User: A tryptophan sits in a loop just past a helix, at the site where a nanobody is modelled against a DUF4440 domain-containing protein from Pseudomonadota. What makes a better binder here?

The target sequence is: MSFSGAFTDLNARFTETVNGHDPHRWAALFSEDAVLIPAGEPSVTGRAGIETWAEGAMKIWNHLEIHDGGSCSTEGDVVWEQGTWTGNINVPDAKETMDISGNFLLVAEKEGSALRIKAHTWSVNPPN

The starting nanobody is: QVQLVESGGALVQPGGSLRLSCAASGFIFSMAEMRWYRQAPGKEREWVAYINEHLRRISYEDSVKGRFTISRDDARNTVYLQMNSLKPEDTAVYYCAKAPGPFVGPEGASWGQGTQVTVSS

Modelled complex:
């Protein structure tokens, strides 16, 4: 069963908060005990730590687009989504921008009528 | 444990050349972004160049473009900085740094101890 409508809303809020450079609102998408697993970095546990991480990360991100690959519901309130993303980042030291892309996995839990992210990880693809 | 060891710093005259080396261990070398920074006395550390093999990108700070070349040797887990046409303003301690990716600024990088380059007649 697809939760495409619920993930469509979550992905829109995810994208809006990243592109709006709002670490607090972005971190609020995560559950209190969520785990963020950034590409090539140590994992970050807890909403407060995720917000702190985002304060640094959002200085670098110019634009993010999420492209769903598919989603799968499980029994109960835990669901997951995988897909691809594209983005553009600042390279502040070099005063340049760079297009990047990759894959992601997102595990969420239903909280009332909304989804809260329990775990999120992504990869960064080489060019071409 | 990440270890970065710079070498090759020396006293050279203006117009001269040097090659700096950074021996790296404790991480997957091909997945890392490797960077050179420099710091003159009393000044802030400034970025010089980076190489990111995974993203196939090399870039240089404007004042060193055409004079400096960053490169890597995967067999030796070593990053190089070839410095040609050296000027007195290139005098600094040069630092090798490892970042896990382009999202990570200097505060999140791992650093070597530095090697002194002095350009003076």
């Amino acid at each position: 069963m697809s939760f495409s409508g619920a993930f469509t809303d979550l992905n829109a809020r995810f994208t809006e908060t990243v592109n709006g450079h709002d670490p607090h609102r972005w971190a609020a998408l995560f559950s209190e005990d969520a785990v963020l697993i950034p590409a090539g970095e140590p994992s970050v546990t807890g909403r407060a730590g995720i917000e702190t991480w985002a304060e640094g990360a959002m200085k670098i991100w110019n634009h993010l687009e999420i492209h769903d690959g598919g989603s799968c519901s499980t029994e109960g309130d835990v669901v997951w989504e995988q897909g691809t993303w594209t983005g553009n980042i600042n390279v502040p030291d070099a005063k340049e921008t760079m297009d990047i892309s990759g894959n992601f996995l997102l595990v969420a839990e239903k909280e009332g009528s909304a989804l809260r992210i329990k775990a999120h990880t992504w990869s960064v693809n080489p060019p071409n | 444990q990440v270890q970065l060891v710079e070498s090759g710093g020396a006293l050279v005259q203006p117009g001269g050349s040097l090659r700096l080396s950074c021996a790296a261990s404790g991480f997957i070398f091909s997945m890392a972004e490797m960077r050179w920074y420099r710091q003159a006395p009393g000044k802030e550390r400034e970025w010089v160049a980076y190489i990111n093999e995974h993203l196939r990108r090399i870039s240089y700070e404007d004042s060193v473009k055409g004079r400096f070349t960053i490169s890597r040797d995967d067999a030796r887990n070593t990053v190089y900085l070839q410095m040609n046409s050296l000027k007195p303003e290139d005098t600094a301690v040069y630092y090798c740094a490892k970042a896990p990716g382009p999202f990570v600024g200097p505060e999140g990088a791992s650093w070597g101890q530095g090697t002194q380059v002095t350009v003076s007649s």

Expert: Every gain, loss or tie described here is computed rather than measured, as are the structures. Each round is compared with the incumbent, the best design so far. Numbering runs sequentially along each chain, not by an antibody scheme.

User: What does Leu55Lys do in the binder's CDR2?

Expert: Predicted binding is reduced. Leu55 rests against Met98 on a target strand, whereas the lysine variant cannot be placed reliably. A charged side chain is probably a poor partner for that nonpolar surface. The starting design remains the incumbent.

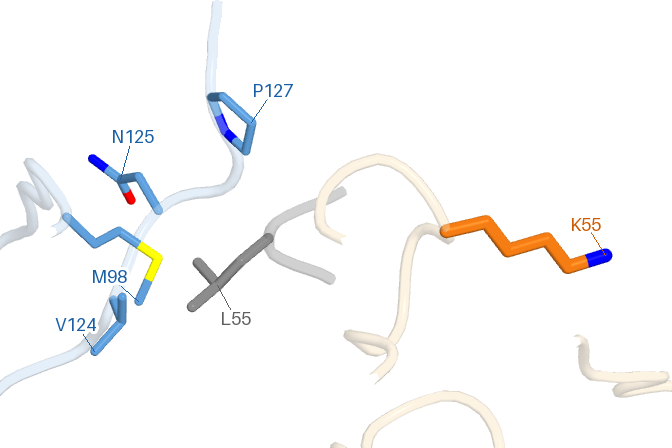
Leu55Lys is laid onto the earlier pose, with the old side chain gray, the new one orange, and target Met98, Val124, Asn125 and Pro127 blue. Dashes in these pictures mark polar contacts in a single prediction; the text counts only contacts that most of the models share.

User: How about Leu55Tyr with Ser59His, both in CDR2?

Expert: Predicted affinity is lower, so neither is kept. The pair replaces the leucine on target Met98 and the serine that hydrogen-bonds to target Glu96. Larger rings may fit badly, but there is no dependable pose, and the two effects cannot be separated.

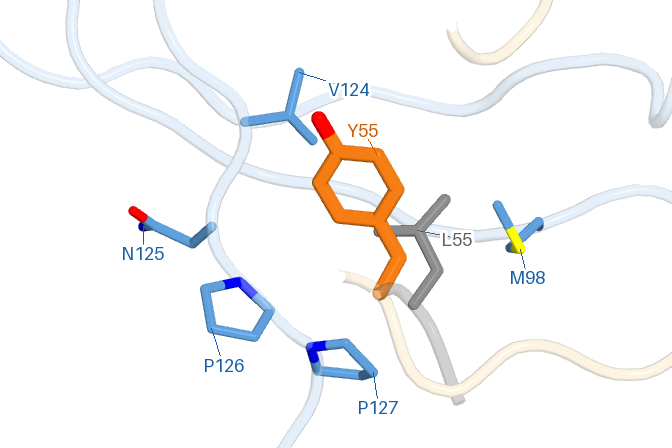
Leu55Tyr is shown with target Met98, Val124, Asn125, Pro126 and Pro127.

User: And Arg57His in CDR2 with Phe103Ile in CDR3?

Expert: Predicted binding is essentially unchanged, and the incumbent stays. Binder Arg57 forms a salt bridge with target Glu96 and lies against Met98. Histidine hydrogen-bonds to Glu96 instead, keeps Met98 and adds target Val91. Binder Phe103 nestles among target Trp61, Ile89, Ile100 and Val124, of which isoleucine retains only Ile89. The pose also shifts, moving binder Pro102 from target Ile89 to Ala39, so gains and losses may cancel.

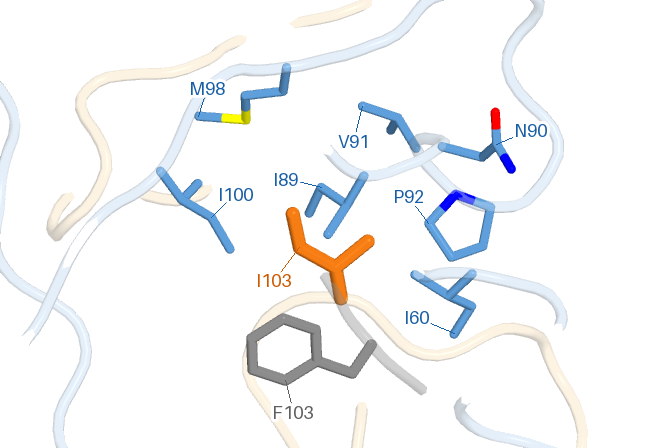
Phe103Ile is shown with target residues including Ile60, Ile89, Val91, Met98 and Ile100.

User: What if Leu55Tyr comes with Pro102Asn in CDR3?

Expert: The pair weakens predicted binding and is dropped. Binder Pro102 lies against target Ile89 and Met98, sharing the latter with binder Leu55. Asparagine is more polar and flexible than proline, which could matter, but the variant's placement is uncertain and the tyrosine could equally be responsible.

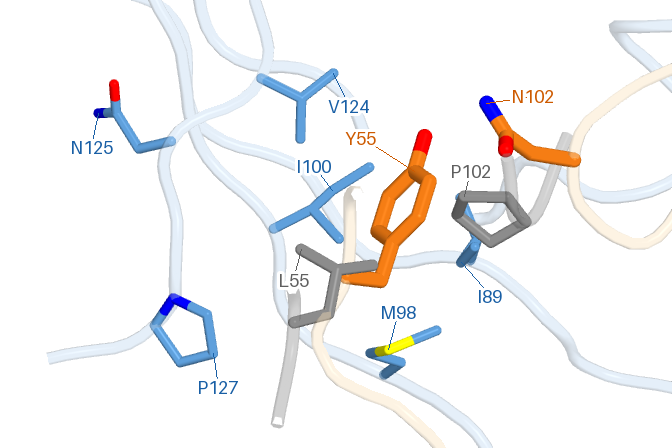
Leu55Tyr and Pro102Asn appear with target Ile89, Met98, Ile100, Val124, Asn125 and Pro127.

User: What happens with His54Phe in CDR2 and Pro106Asp in CDR3?

Expert: Predicted binding is reduced, and the incumbent stands. Binder His54 hydrogen-bonds to the backbone of target Val124 and leans on Pro126, while binder Pro106 only grazes target Asp93. Phenylalanine cannot make that side-chain bond, and aspartate might repel Asp93. Without a trustworthy pose, both explanations remain inferences.

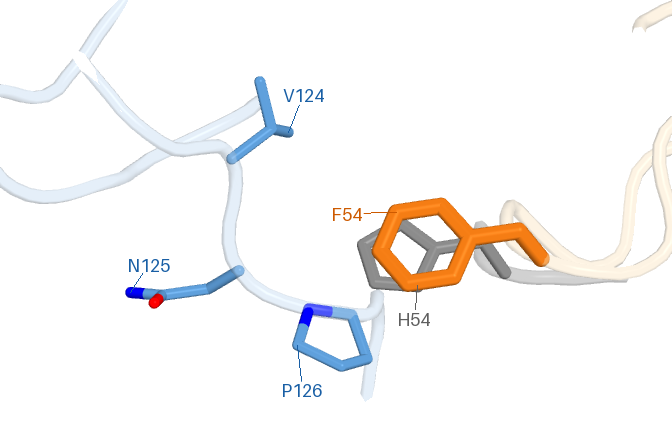
His54Phe is shown beside target Val124, Asn125 and Pro126.

User: What about Glu53Ser alone, in CDR2?

Expert: It lowers predicted affinity, so the glutamate stays. Binder Glu53 has no consistent contact with the target, and the variant settles into no reliable pose. The contacts do not explain this result.

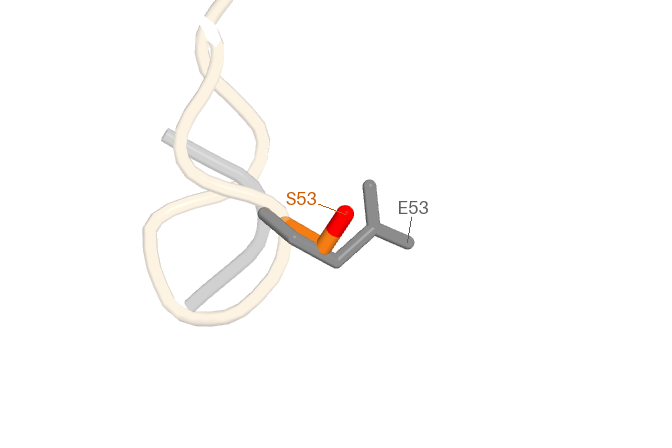
Glu53Ser is shown with no target residue near enough to draw.

User: How does Leu55Val fare?

Expert: Predicted binding is weaker, and leucine is retained. Valine is also nonpolar, but it is shorter and branches nearer the backbone, so it may not reach target Met98 as leucine does. The modelled complex is too uncertain to confirm that, though hydrophobicity alone appears insufficient.

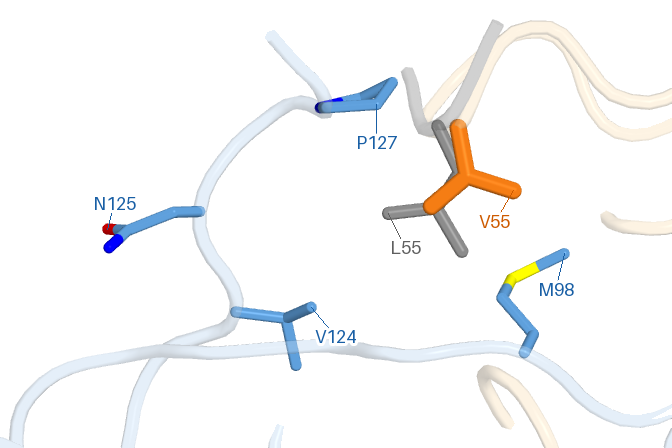
Leu55Val appears with target Met98, Val124, Asn125 and Pro127.

User: And Arg57Ser together with Phe103Tyr?

Expert: Predicted affinity is lower, so both are set aside. Serine cannot reproduce the arginine's salt bridge to target Glu96, and tyrosine adds a hydroxyl to a ring that sits among target Trp61, Ile89, Ile100 and Val124. Either could be costly, but no clear pose emerges.

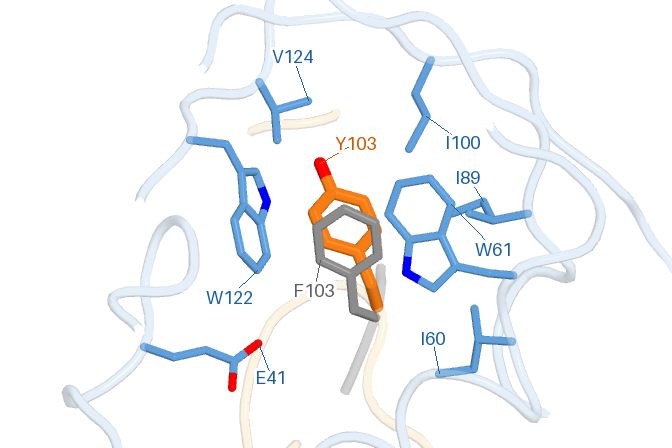
Phe103Tyr is shown with target Glu41, Ile60, Trp61, Ile89, Ile100, Trp122 and Val124.

User: What comes of Glu33Met in CDR1 with Gly101Ser in CDR3?

Expert: Predicted binding is improved, and both changes enter the new incumbent. Binder position 33 has no stable target contact before or after. Ser101 brushes target Ala39 and Gly40, where glycine had no steady partner, and binder Tyr50 now settles against target Ala94 and Glu96. The benefit may be indirect, through loop shape or the removed charge, and neither change can be credited alone.

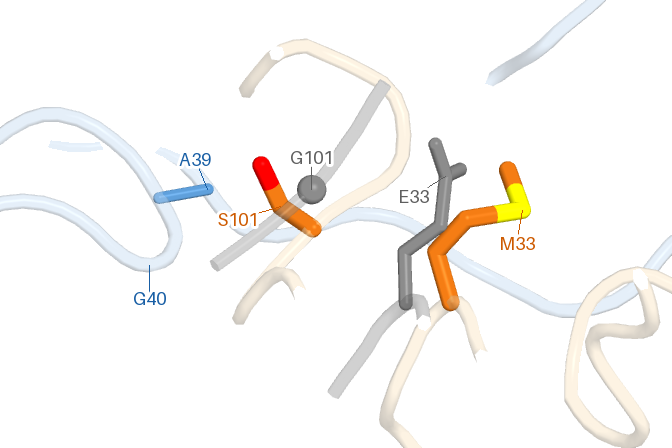
Gly101Ser and Glu33Met are shown with target Ala39 and Gly40.

User: What does Ala32Asp in CDR1 do on that background?

Expert: Predicted binding is much stronger, making this the incumbent. Neither alanine nor aspartate steadily touches the target, but the neighboring binder Met31 gains a contact with target Val124. Aspartate may favor a CDR1 shape that presents the methionine, although the contacts hardly account for so large an effect.

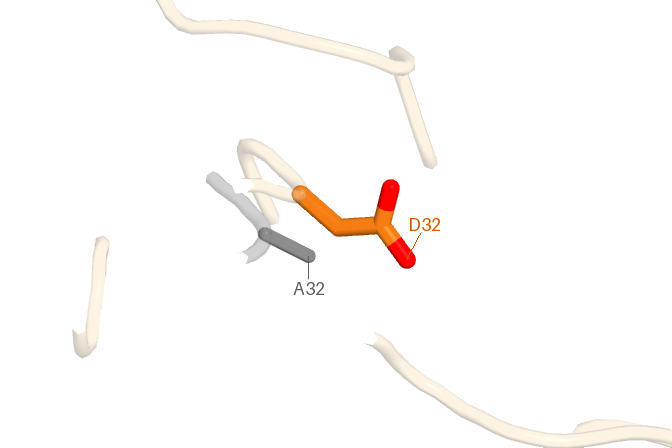
Ala32Asp is shown with no target residue close enough to include.

User: How about Arg56Asn in CDR2 with Pro106Lys?

Expert: This round leaves predicted binding about the same, and neither change is adopted. Binder Arg56 lies against target Pro127 and hydrogen-bonds to its backbone, while asparagine scarcely reaches it. Binder Pro106 by now rests on target Asp93, and lysine keeps that contact and adds a hydrogen bond through its own backbone. Binder Arg57 also gains a bond to the backbone of target Thr97. These gains plausibly offset the loss.

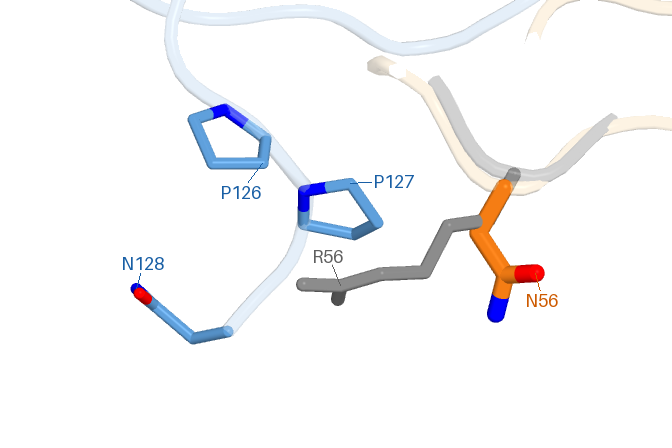
Arg56Asn appears beside target Pro126, Pro127 and Asn128.

User: What is the effect of Ser59Met?

Expert: Predicted affinity is far lower, so serine stays. Methionine lies against target Val91 and Glu96 but gives up serine's hydrogen bond to Glu96. Binder Tyr50 also loses its hydrogen bond to that glutamate and its contact with target Ala94, and binder Met31 leaves target Val124. New contacts from binder Leu55 to target Val124 and binder Ser101 to target Glu41 do not compensate. The Glu96 carboxylate seems to prefer hydroxyl partners to nonpolar bulk.

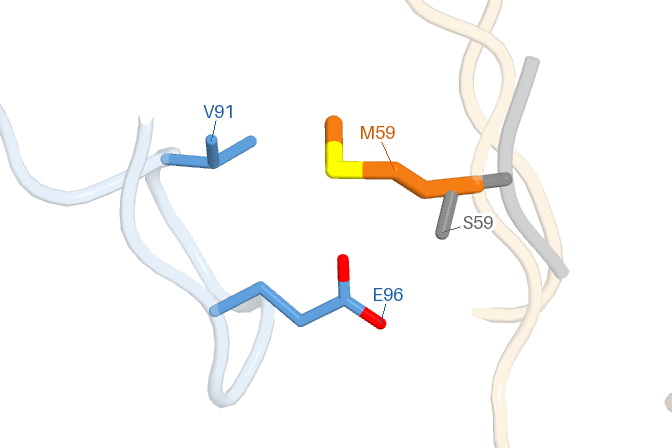
Ser59Met is shown with target Val91 and Glu96.

User: And Arg56Met with Phe103Glu?

Expert: Predicted binding is sharply reduced, and the incumbent holds. Methionine loses the arginine's hydrogen bond to the backbone of target Pro127 and only skims that residue. Glutamate still meets target Trp61 and Ile89, but loses Ile100 and Val124 and brings its negative charge near target Glu41. Binder Tyr50 does pick up target Met98. Charge in a hydrophobic pocket is a likely cost, though this round does not isolate it.

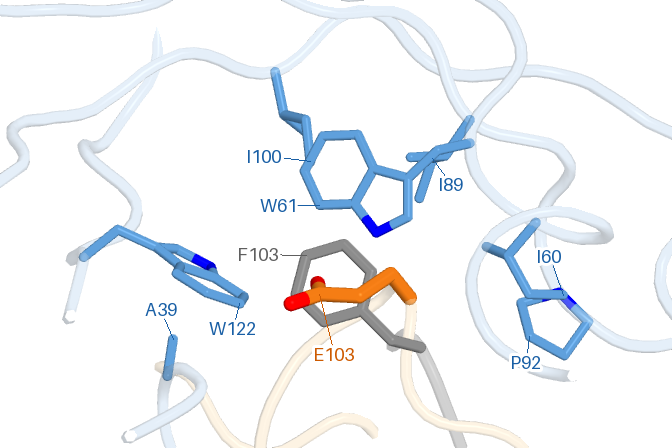
Phe103Glu is shown with target Ala39, Ile60, Trp61, Ile89, Pro92, Ile100 and Trp122.

User: What does Leu55Phe give?

Expert: It gives weaker predicted binding and is not carried forward. The ring keeps target Met98 and adds Ile100 and Val124. However, binder Arg56 loses its hydrogen bond to the backbone of target Pro127, and binder Pro106 comes off target Asp93. Accommodating the ring may disturb more than its extra packing repays.

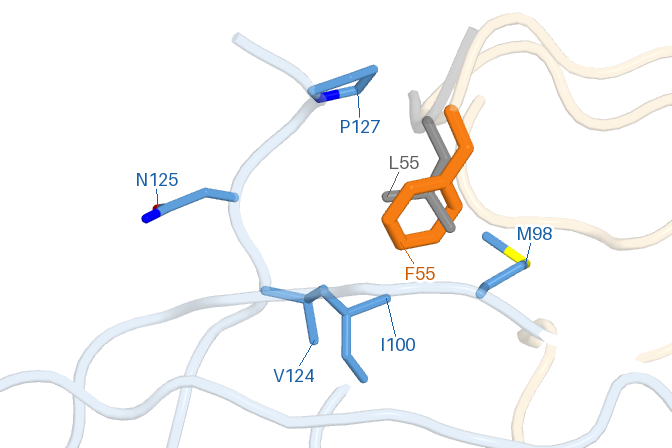
Leu55Phe appears with target Met98, Ile100, Val124, Asn125 and Pro127.

User: How does Gly105Met in CDR3 fare?

Expert: Predicted affinity is higher, and the change joins the incumbent. Glycine only grazes target Pro92, whereas methionine packs against it and against Lys59 and Ile60 on a target helix. A long, flexible, nonpolar side chain probably covers surface that glycine leaves open. Elsewhere, binder Met31, His54 and Pro100 gain packing on target Ala39, Val124 and Glu41, respectively. Binder Tyr50 stops packing on target Glu96 but keeps its hydrogen bond, and binder Pro106 leaves target Asp93.

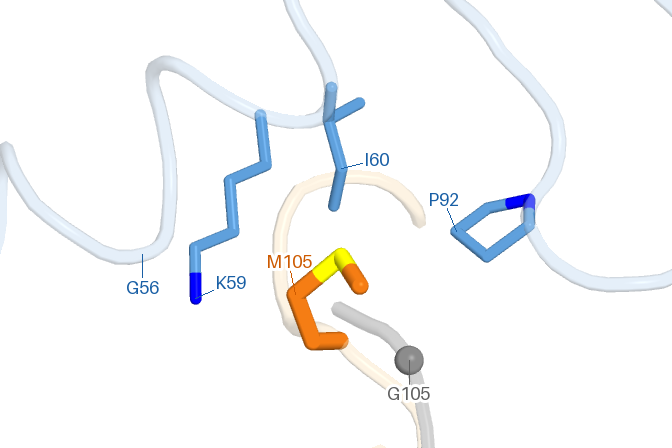
Gly105Met is shown with the old binder laid onto the new pose, beside target Gly56, Lys59, Ile60 and Pro92.

User: Which design is best overall?

Expert: It is the one carrying Ala32Asp, Glu33Met, Gly101Ser and Gly105Met. Its predicted binding is much stronger than the starting design's, and its interface is modelled with confidence.

Its sequence is: QVQLVESGGALVQPGGSLRLSCAASGFIFSMDMMRWYRQAPGKEREWVAYINEHLRRISYEDSVKGRFTISRDDARNTVYLQMNSLKPEDTAVYYCAKAPSPFVMPEGASWGQGTQVTVSS

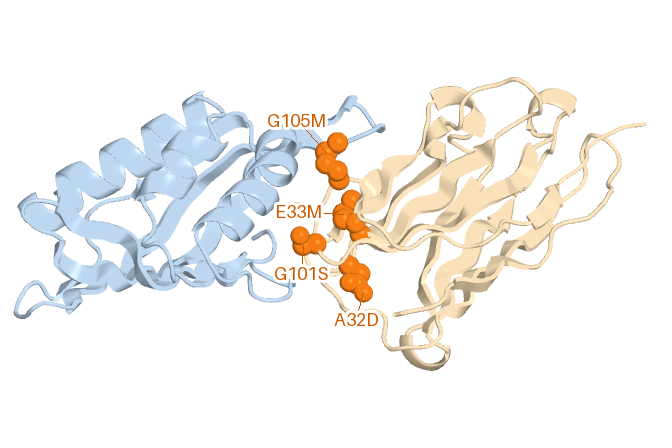
The whole final complex shows the target in pale blue and the binder in pale orange, with side chains that differ from the start as orange spheres.

User: So what does this target want from a binder?

Expert: The predictions favor nonpolar packing bordered by specific polar contacts. In the binder, Phe103 fills the pocket by target Trp61, Met105 reaches the target helix, Leu55 covers target Met98, and Met31 meets target Ala39 and Val124.

The target's acidic residues take hydrogen-bond donors or positive charge. Glu96 pairs with binder Tyr50, Arg57 and Ser59, Asp93 with framework Tyr37, backed by packing from Trp47, and Glu41 with binder Ser101. Binder His54 and Arg56 hold the backbone near the target's C-terminus. Binder Asp32 is strongly favored, and Glu53 is preferred to serine, although neither steadily touches the target.

The predictions argue against methionine at binder position 59 and against charged, shorter or aromatic replacements for Leu55. Glutamate or tyrosine at 103 also looks unfavorable, while isoleucine looks tolerable, though each appears only alongside another change. Added packing is favored where it leaves the existing hydrogen bonds intact.